The target is a GIY-YIG domain-containing protein from Candidatus Magasanikbacteria.

Target sequence: MSEKNILYILQSLSHKDKFYVGITNRENERIDEHNRGQTISTKKYRPWKVIYTEEFENKSESMKREKYLKSINGYKERLEIIEKNKTK

Starting nanobody, numbered sequentially along its chain: QVQLQESGGGLVQPGGSLRLSCTASESISSLLSVGWYRQISGKERELVARINIKDGGTDYSDSVKGRFTITRDNTKNTVYLQMNSLKRGDTAVYYCNAFDRDGDFWVFIWGQGTQVTVSS

Modelled complex:
């Protein structure tokens, strides 16, 4: 299968308390776009490091996971993921 | 960005109590959660207690359950940590922490820390 559906979490290396959550079908290309400054919202906090990924069979599942992790109900799990994986 | 100011630290004997306060520069009602971490000398910061701002749910580390209580007062933009039955092992710098959404980002926001020393 050539298509991947990936949820990823980035940590800013210049502002180590800032984190970004996204989904993509091409992890390496998307991360490179962030670090080349091609995404206006993330440009200021470059460089970014991938600290966590999850793979999904389809886009619907990755979008549900992203929505959950961004929601009030998902806050404990996202804190646990971030705390376990963040650069100190 | 919200700023956090801790107070209430100090020197206390074993078995004693202290109440820490964390006051936010803006309304806490927009934050996701507010909590307390501590750094025991020579160790990494560790979670002590956290309160979800919307639903009031709390979470405590096992080492403080039954002794520490986190509460909030939205009218004063303040979160409190009541620390009872203090032990020498509770000696640490205590940091207030907010977890907040900033546009497309999630951010940890830290106070400056307040020293708690449990000693006879």
């Amino acid at each position: 299968m050539s298509e991947k559906n990936i949820l990823y979490i980035l940590q800013s290396l210049s502002h180590k308390d800032k984190f970004y959550v996204g989904i993509t079908n091409r992890e390496n290309e998307r991360i490179d776009e962030h670090n080349r400054g091609q995404t206006i919202s993330t440009k200021k906090y470059r460089p970014w490091k991938v600290i966590y990924t999850e793979e999904f069979e389809n886009k619907s599942e990755s979008m549900k996971r992203e929505k959950y992790l961004k929601s009030i109900n998902g806050y404990k799990e996202r804190l646990e993921i971030i705390e376990k994986n963040k650069t100190k | 960005q919200v700023q956090l100011q801790e107070s209430g630290g100090g020197l206390v004997q074993p078995g004693g109590s202290l109440r820490l306060s964390c006051t936010a520069s803006e309304s806490i009602s927009s934050l996701l959660s507010v909590g307390w971490y501590r750094q025991i000398s020579g160790k990494e910061r560790e979670l002590v207690a956290r309160i979800n701002i919307k639903d009031g749910g709390t979470d405590y580390s096992d080492s403080v359950k039954g002794r520490f209580t986190i509460t909030r007062d939205n009218t004063k933009n303040t979160v409190y940590l009541q620390m009872n039955s203090l032990k020498r092992g509770d000696t640490a710098v205590y940091y207030c922490n907010a977890f907040d959404r900033d546009g497309d980002f999630w951010v940890f926001i830290w106070g400056q820390g307040t020293q708690v020393t449990v000693s006879s």

Every structure and every change in binding described here is computed, not measured.

With D104T and F105Y, would the binder hold onto the target more firmly?

Prediction: No, less firmly. In the starting binder's CDR3 loop, D104 rests against target Y20, while F105 sits among target Y20, S41, T42, Y45 and W48. The variant cannot be placed reliably, so its contacts are unknown and either mutation could be responsible. The starting design remains the reference, on which the next variant is built.

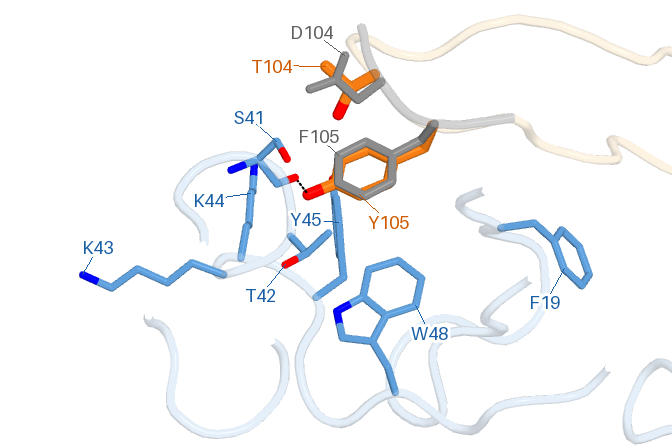
Binder mutations D104T and F105Y near target S41, T42, Y45 and W48, with old side chains gray, new ones orange and target residues blue. Throughout, dashed lines are the polar contacts of just the one model drawn; a bond that most other predictions lack is treated as absent in the text.

Could F108A weaken the interaction with the target?

Prediction: Yes, it likely weakens it. Binder F108, in CDR3, makes a backbone hydrogen bond with target D17 and lies against target F19, L79 and I82. The variant yields no dependable model, but alanine's methyl group is presumably too small to cover that hydrophobic patch. The reference keeps F108.

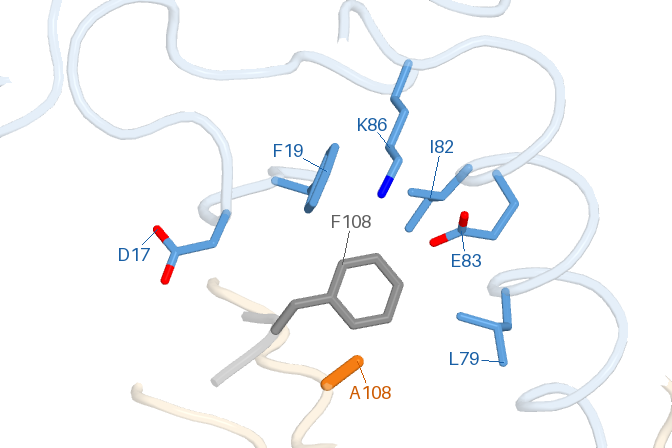
Binder F108A beside target D17, F19, L79 and I82.

Does the binder bind the target better with N52M?

Prediction: Yes, better. In CDR2, binder N52 touches only target Y75, whereas methionine also reaches K76 and L79 on the same helix. A longer, less polar side chain plausibly suits this surface. Elsewhere, binder L32 gains contact with target Y75, and binder E44 loses its salt bridge to target K88. This variant becomes the reference.

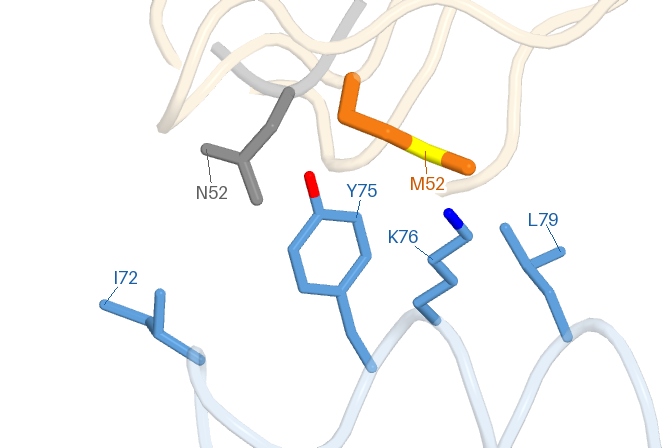
Binder N52M beside target Y75, K76 and L79.

Would F99L give the binder a firmer hold on the target?

Prediction: No, a much looser one. Binder F99, in CDR3, leans on target L79 and I82. Leucine is also hydrophobic, so the result suggests that the ring's size or flat shape matters, although the variant has no trustworthy pose to confirm this. The mutation is dropped.

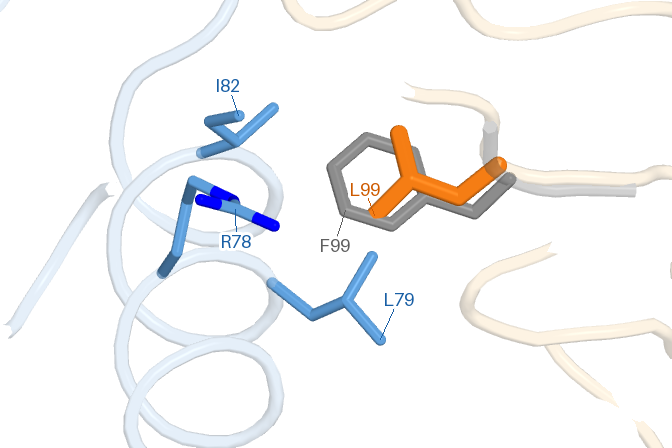
Binder F99L with target R78, L79 and I82.

Could R101D and F108N together weaken the interaction?

Prediction: Yes, they likely weaken it greatly. In the reference, CDR3 residue R101 hydrogen-bonds to the backbone of target K70, and binder F108 spans target D17, F19, L79, I82, E83 and K86. The new contacts are uncertain. Aspartate cannot replace arginine as a hydrogen-bond donor, and asparagine is a small, polar substitute for a ring, so both may contribute. Neither is kept.

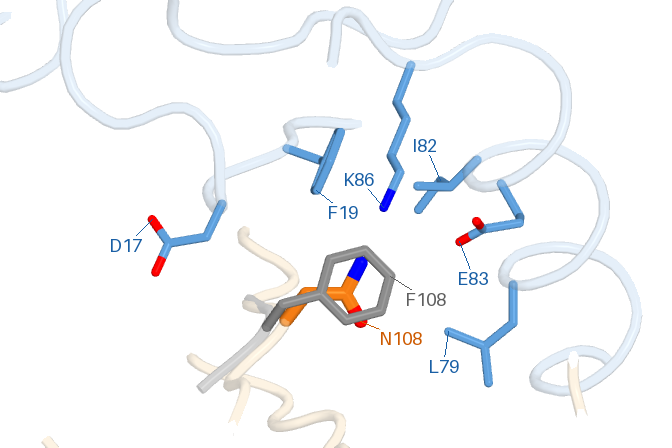
Binder F108N among target F19, L79, I82 and K86.

Does the binder bind better with M52H and F99Y?

Prediction: Yes, far better. Binder H52 gives up target L79 but stays against Y75 and K76, adding a hydrogen bond to Y75. Binder Y99 keeps target L79, trades I82 for Y75 and hydrogen-bonds to R78. Nearby, binder L32 gains a backbone hydrogen bond to target Y75, and binder D55 forms a salt bridge with target K76.

Rings with polar groups seem well matched to this helix, which offers both packing surface and hydrogen-bond partners. The mutations' shares of the gain cannot be separated, and both enter the reference.

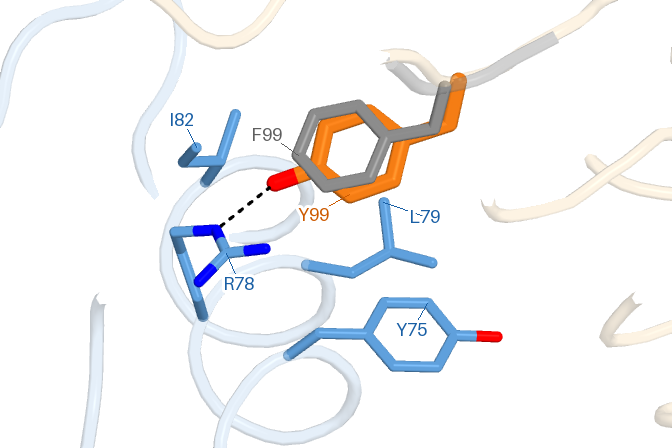
Binder F99Y beside target Y75, R78, L79 and I82.

With R101T and W106Y, would the binder grip the target more firmly?

Prediction: Yes, more firmly. Binder T101 loses arginine's hydrogen bond to target K70 and only grazes target R78. Also in CDR3, Y106 preserves the backbone hydrogen bond with target F19 and the contacts with target V21 and R78, while packing against F19 instead of K70. These contacts do not clearly explain the gain. Both mutations are carried forward in the new reference.

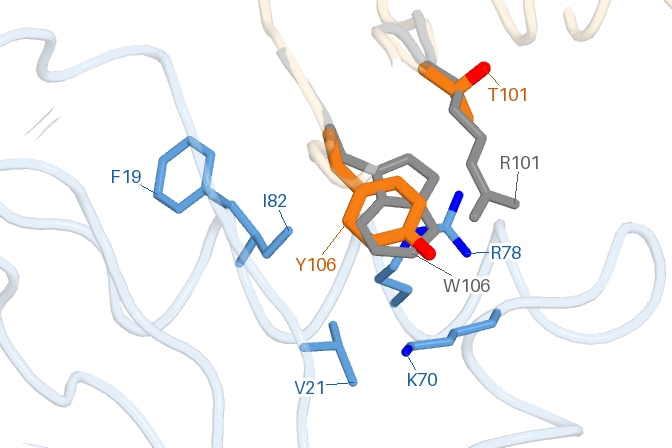
Binder R101T and W106Y near target F19, V21, K70 and R78.

Could H52T with Y99N weaken the interaction?

Prediction: Yes, likely by a wide margin. Binder T52 retains only target Y75, and binder N99 only target L79. The hydrogen bonds from both positions disappear, as do binder L32's bond to target Y75 and binder D55's salt bridge. The replacements are polar but probably too short to reach the same partners. The reference stands.

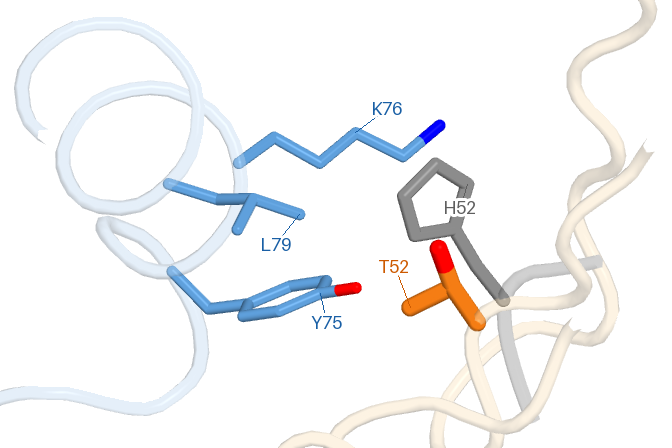
Binder H52T facing target Y75, K76 and L79.

Does the binder bind better with L32D and Y106Q?

Prediction: No, far worse. Binder L32, in CDR1, lies against target Y75, and binder Y106 against target F19, V21 and R78. No reliable arrangement emerges for the variant. Putting a charge and a flexible amide in place of these packing groups could hurt at either site, and both are discarded.

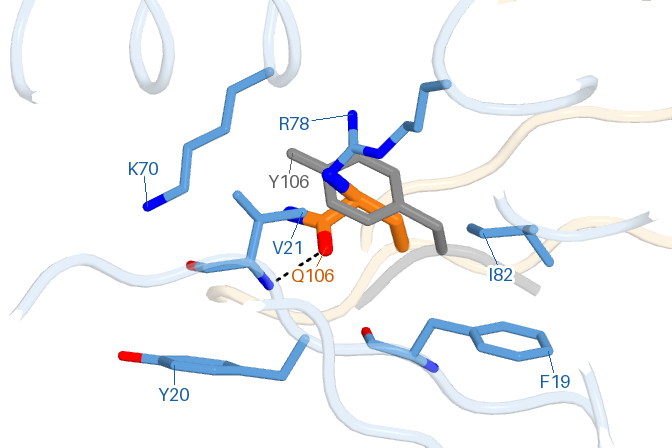
Binder Y106Q near target F19, V21 and R78.

Would Y106Q paired with V107L make the binder hold on more firmly?

Prediction: No, much less firmly. Binder Q106 keeps the backbone hydrogen bond with target F19 and still meets target R78, but no longer packs against F19 or V21. Binder L107 touches target K18, just as valine does. The missing ring is the likelier cause, though no variant tests it alone. The reference is unchanged.

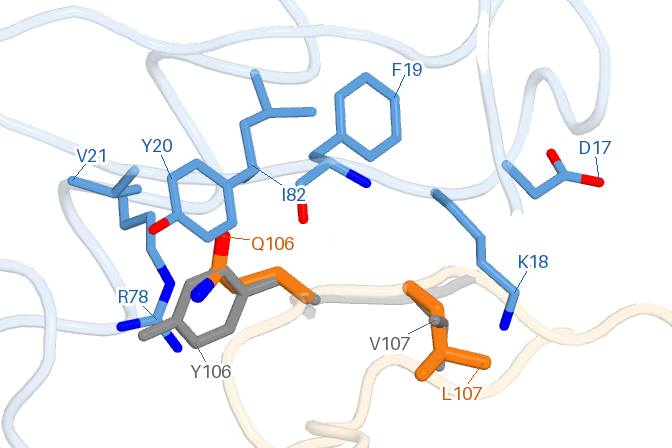
Binder Y106Q and V107L along target K18, F19, V21 and R78.

Could Y99L weaken the interaction with the target?

Prediction: Yes, it likely weakens it sharply. Binder L99 still touches target Y75 and L79 but cannot hydrogen-bond to R78. Other CDR3 contacts rearrange: binder G103 and D104 gain polar partners, while binder D102 loses its salt bridge to target K18, and binder F105 and Y106 lose some packing. Leucine also fares poorly against phenylalanine here, so the ring itself probably matters. The reference keeps Y99.

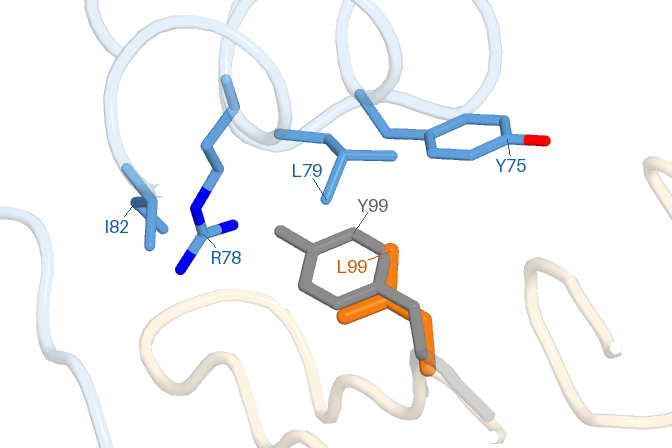
Binder Y99L beside target Y75, R78 and L79.

Is binding better with L32I and I53D?

Prediction: No, far worse. Binder I32 still touches target Y75 but loses the backbone hydrogen bond to it. In CDR2, I53 only brushes that tyrosine, and D53 finds no steady partner. Target Y75 also loses its hydrogen bond with binder H52 and its contact with binder Y99, suggesting that the loops around it are disturbed. Neither mutation is kept.

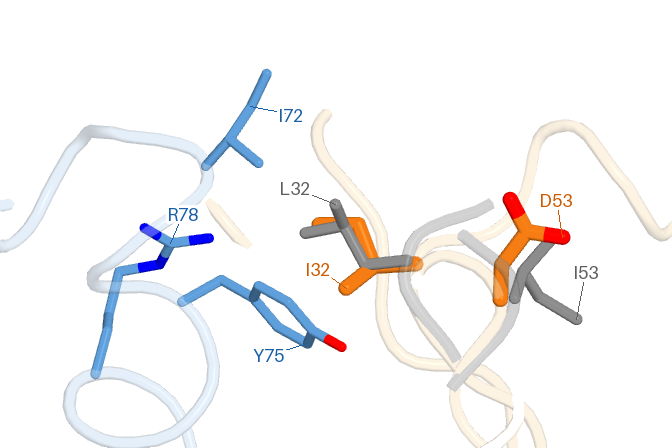
Binder L32I and I53D near target I72, Y75 and R78.

With D55E and F105Y, would the binder hold the target more firmly?

Prediction: No, less firmly. Binder E55 touches target Y75 and K76 but lacks aspartate's salt bridge, perhaps because the longer side chain misplaces the charge. Binder Y105 gains a hydrogen bond to the backbone of target S41 while losing target K18 and Y20. Both variants containing F105Y fare worse, though neither isolates it. The reference stays.

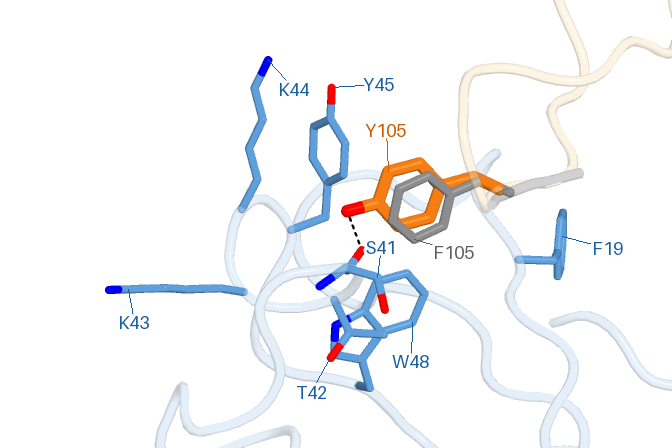
Binder F105Y among target S41, T42, Y45 and W48.

Could L32I with F105M weaken the interaction?

Prediction: Yes, it likely weakens it a great deal. Binder I32 again lacks the backbone hydrogen bond to target Y75. Binder M105 holds on to target Y20, Y45 and W48 but loses K18 and T42. A flexible chain may fill this aromatic site less well than a ring, although L32I could share the blame. Both are dropped.

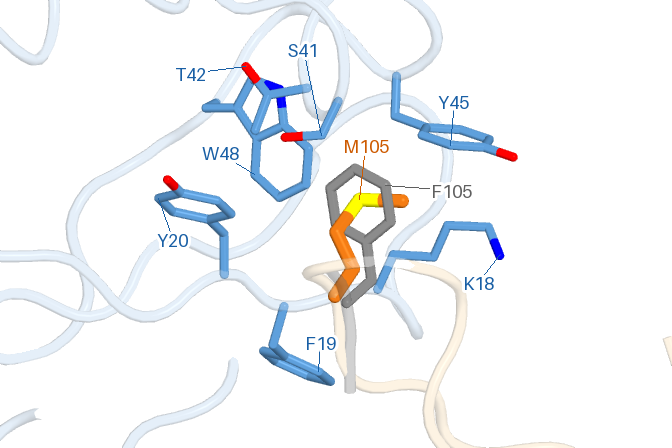
Binder F105M among target Y20, T42, Y45 and W48.

Does the binder bind better with L32W and F108M?

Prediction: No, about the same. Binder W32 loses the hydrogen bond to target Y75 but spreads across target S71, I72, Y75 and R78. Binder M108 keeps its backbone bond with target D17 while letting go of target L79 and I82. Gains at one site may offset losses at the other, or both mutations may be nearly neutral. The reference is retained.

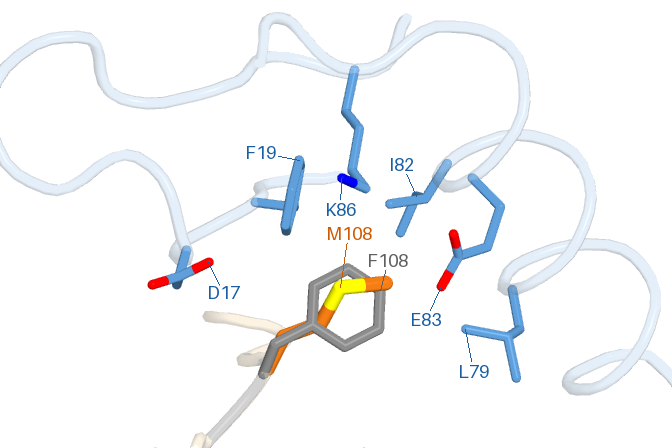
Binder F108M beside target D17, F19, L79 and I82.

Would L32I and K54V tighten the binder's hold?

Prediction: No, they loosen it. In CDR2, V54 touches target I72 just as lysine does. As in the other L32I variants, target Y75 loses both its hydrogen bond with binder residue 32 and its contact with binder Y99. The pattern suggests that isoleucine's branching near the backbone fits poorly, though it is never tested alone. Neither mutation carries forward.

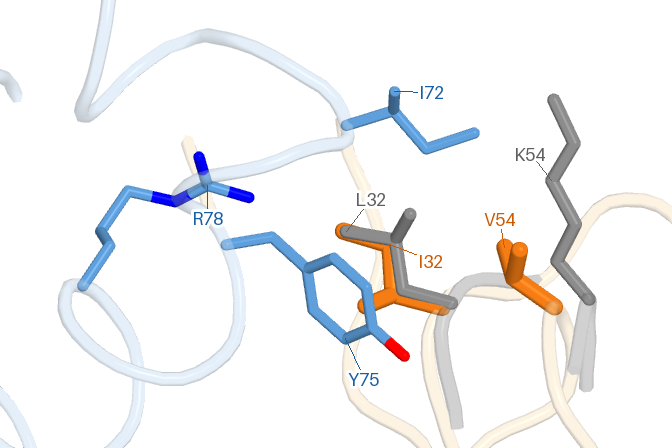
Binder L32I and K54V near target I72, Y75 and R78.

Could Y99E and F108I weaken the interaction?

Prediction: Yes, likely severely. Binder E99 forms a salt bridge with target R78 but gives up tyrosine's packing against target Y75 and L79. Binder I108 keeps its backbone bond, yet its packing shrinks to target F19 and L79. The binder shifts, separating its L32 from target Y75 and breaking the hydrogen bond from its Y37 to target E83. A new charge pair apparently cannot make up for the lost rings, and the reference stands.

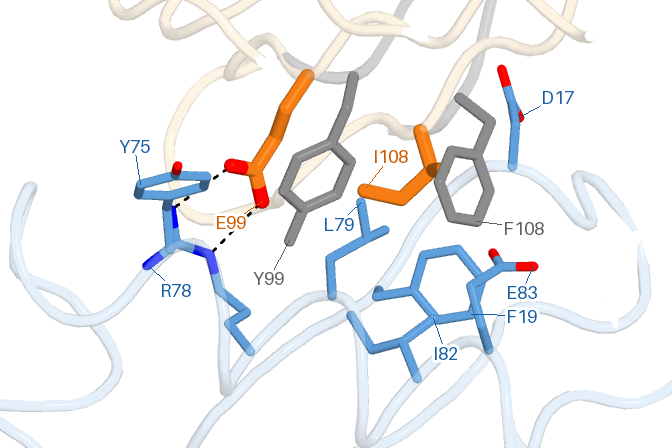
Binder Y99E and F108I with target F19, Y75, R78 and L79.

Does the binder bind the target better with H52R and Y99I?

Prediction: No, far worse. The mutations remove the binder rings that hydrogen-bond to target Y75 and R78, and the variant's placement is too uncertain to read. Arginine may be repelled by target K76, and isoleucine offers neither ring nor hydroxyl. Both are discarded.

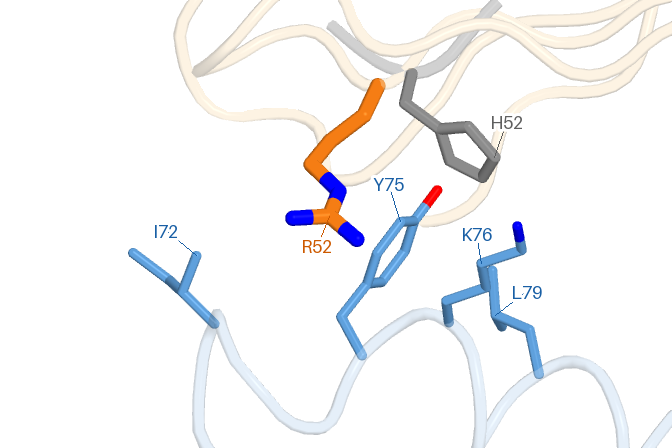
Binder H52R facing target I72, Y75, K76 and L79.

The best design overall carries N52H, F99Y, R101T and W106Y. It is predicted to bind far better than the starting nanobody, and its interface is modelled with confidence.

Final sequence: QVQLQESGGGLVQPGGSLRLSCTASESISSLLSVGWYRQISGKERELVARIHIKDGGTDYSDSVKGRFTITRDNTKNTVYLQMNSLKRGDTAVYYCNAYDTDGDFYVFIWGQGTQVTVSS

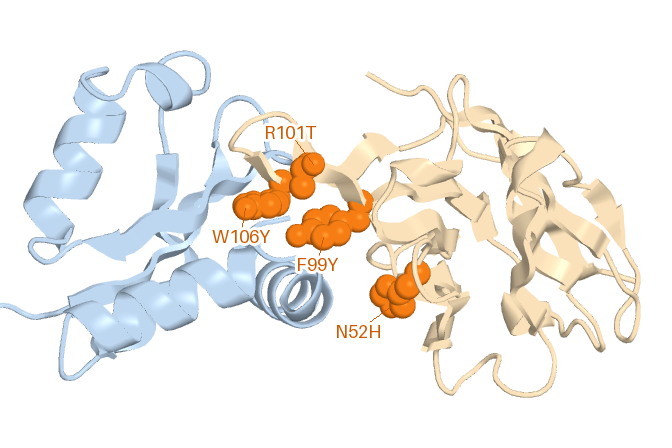
The whole final complex, with the target pale blue, the binder pale orange and the side chains that differ from the start as orange spheres.

The predictions favor a binder that engages both the target strand around F19 and the helix around Y75. Along the strand and the loop before it, binder residues 106 and 108 make backbone hydrogen bonds to target F19 and D17. The preferred side chains in this stretch of CDR3 are aromatic: phenylalanine at 105, tyrosine at 106 (alongside threonine at 101) and phenylalanine at 108, where methionine is tolerated together with binder W32.

On the helix, they favor rings that both pack and hydrogen-bond, with binder H52 bonding to target Y75 and binder Y99 to target R78. Binder L32 supports these through its contact and backbone bond with target Y75, as does binder D55 through its salt bridge with target K76.

The changes to avoid are non-aromatic residues at binder positions 99 and 106, small or polar ones at 108, and isoleucine at 32, bearing in mind that much of this evidence comes from paired mutations. A new hydrogen bond or salt bridge is not expected to help if it costs the binder its aromatic packing.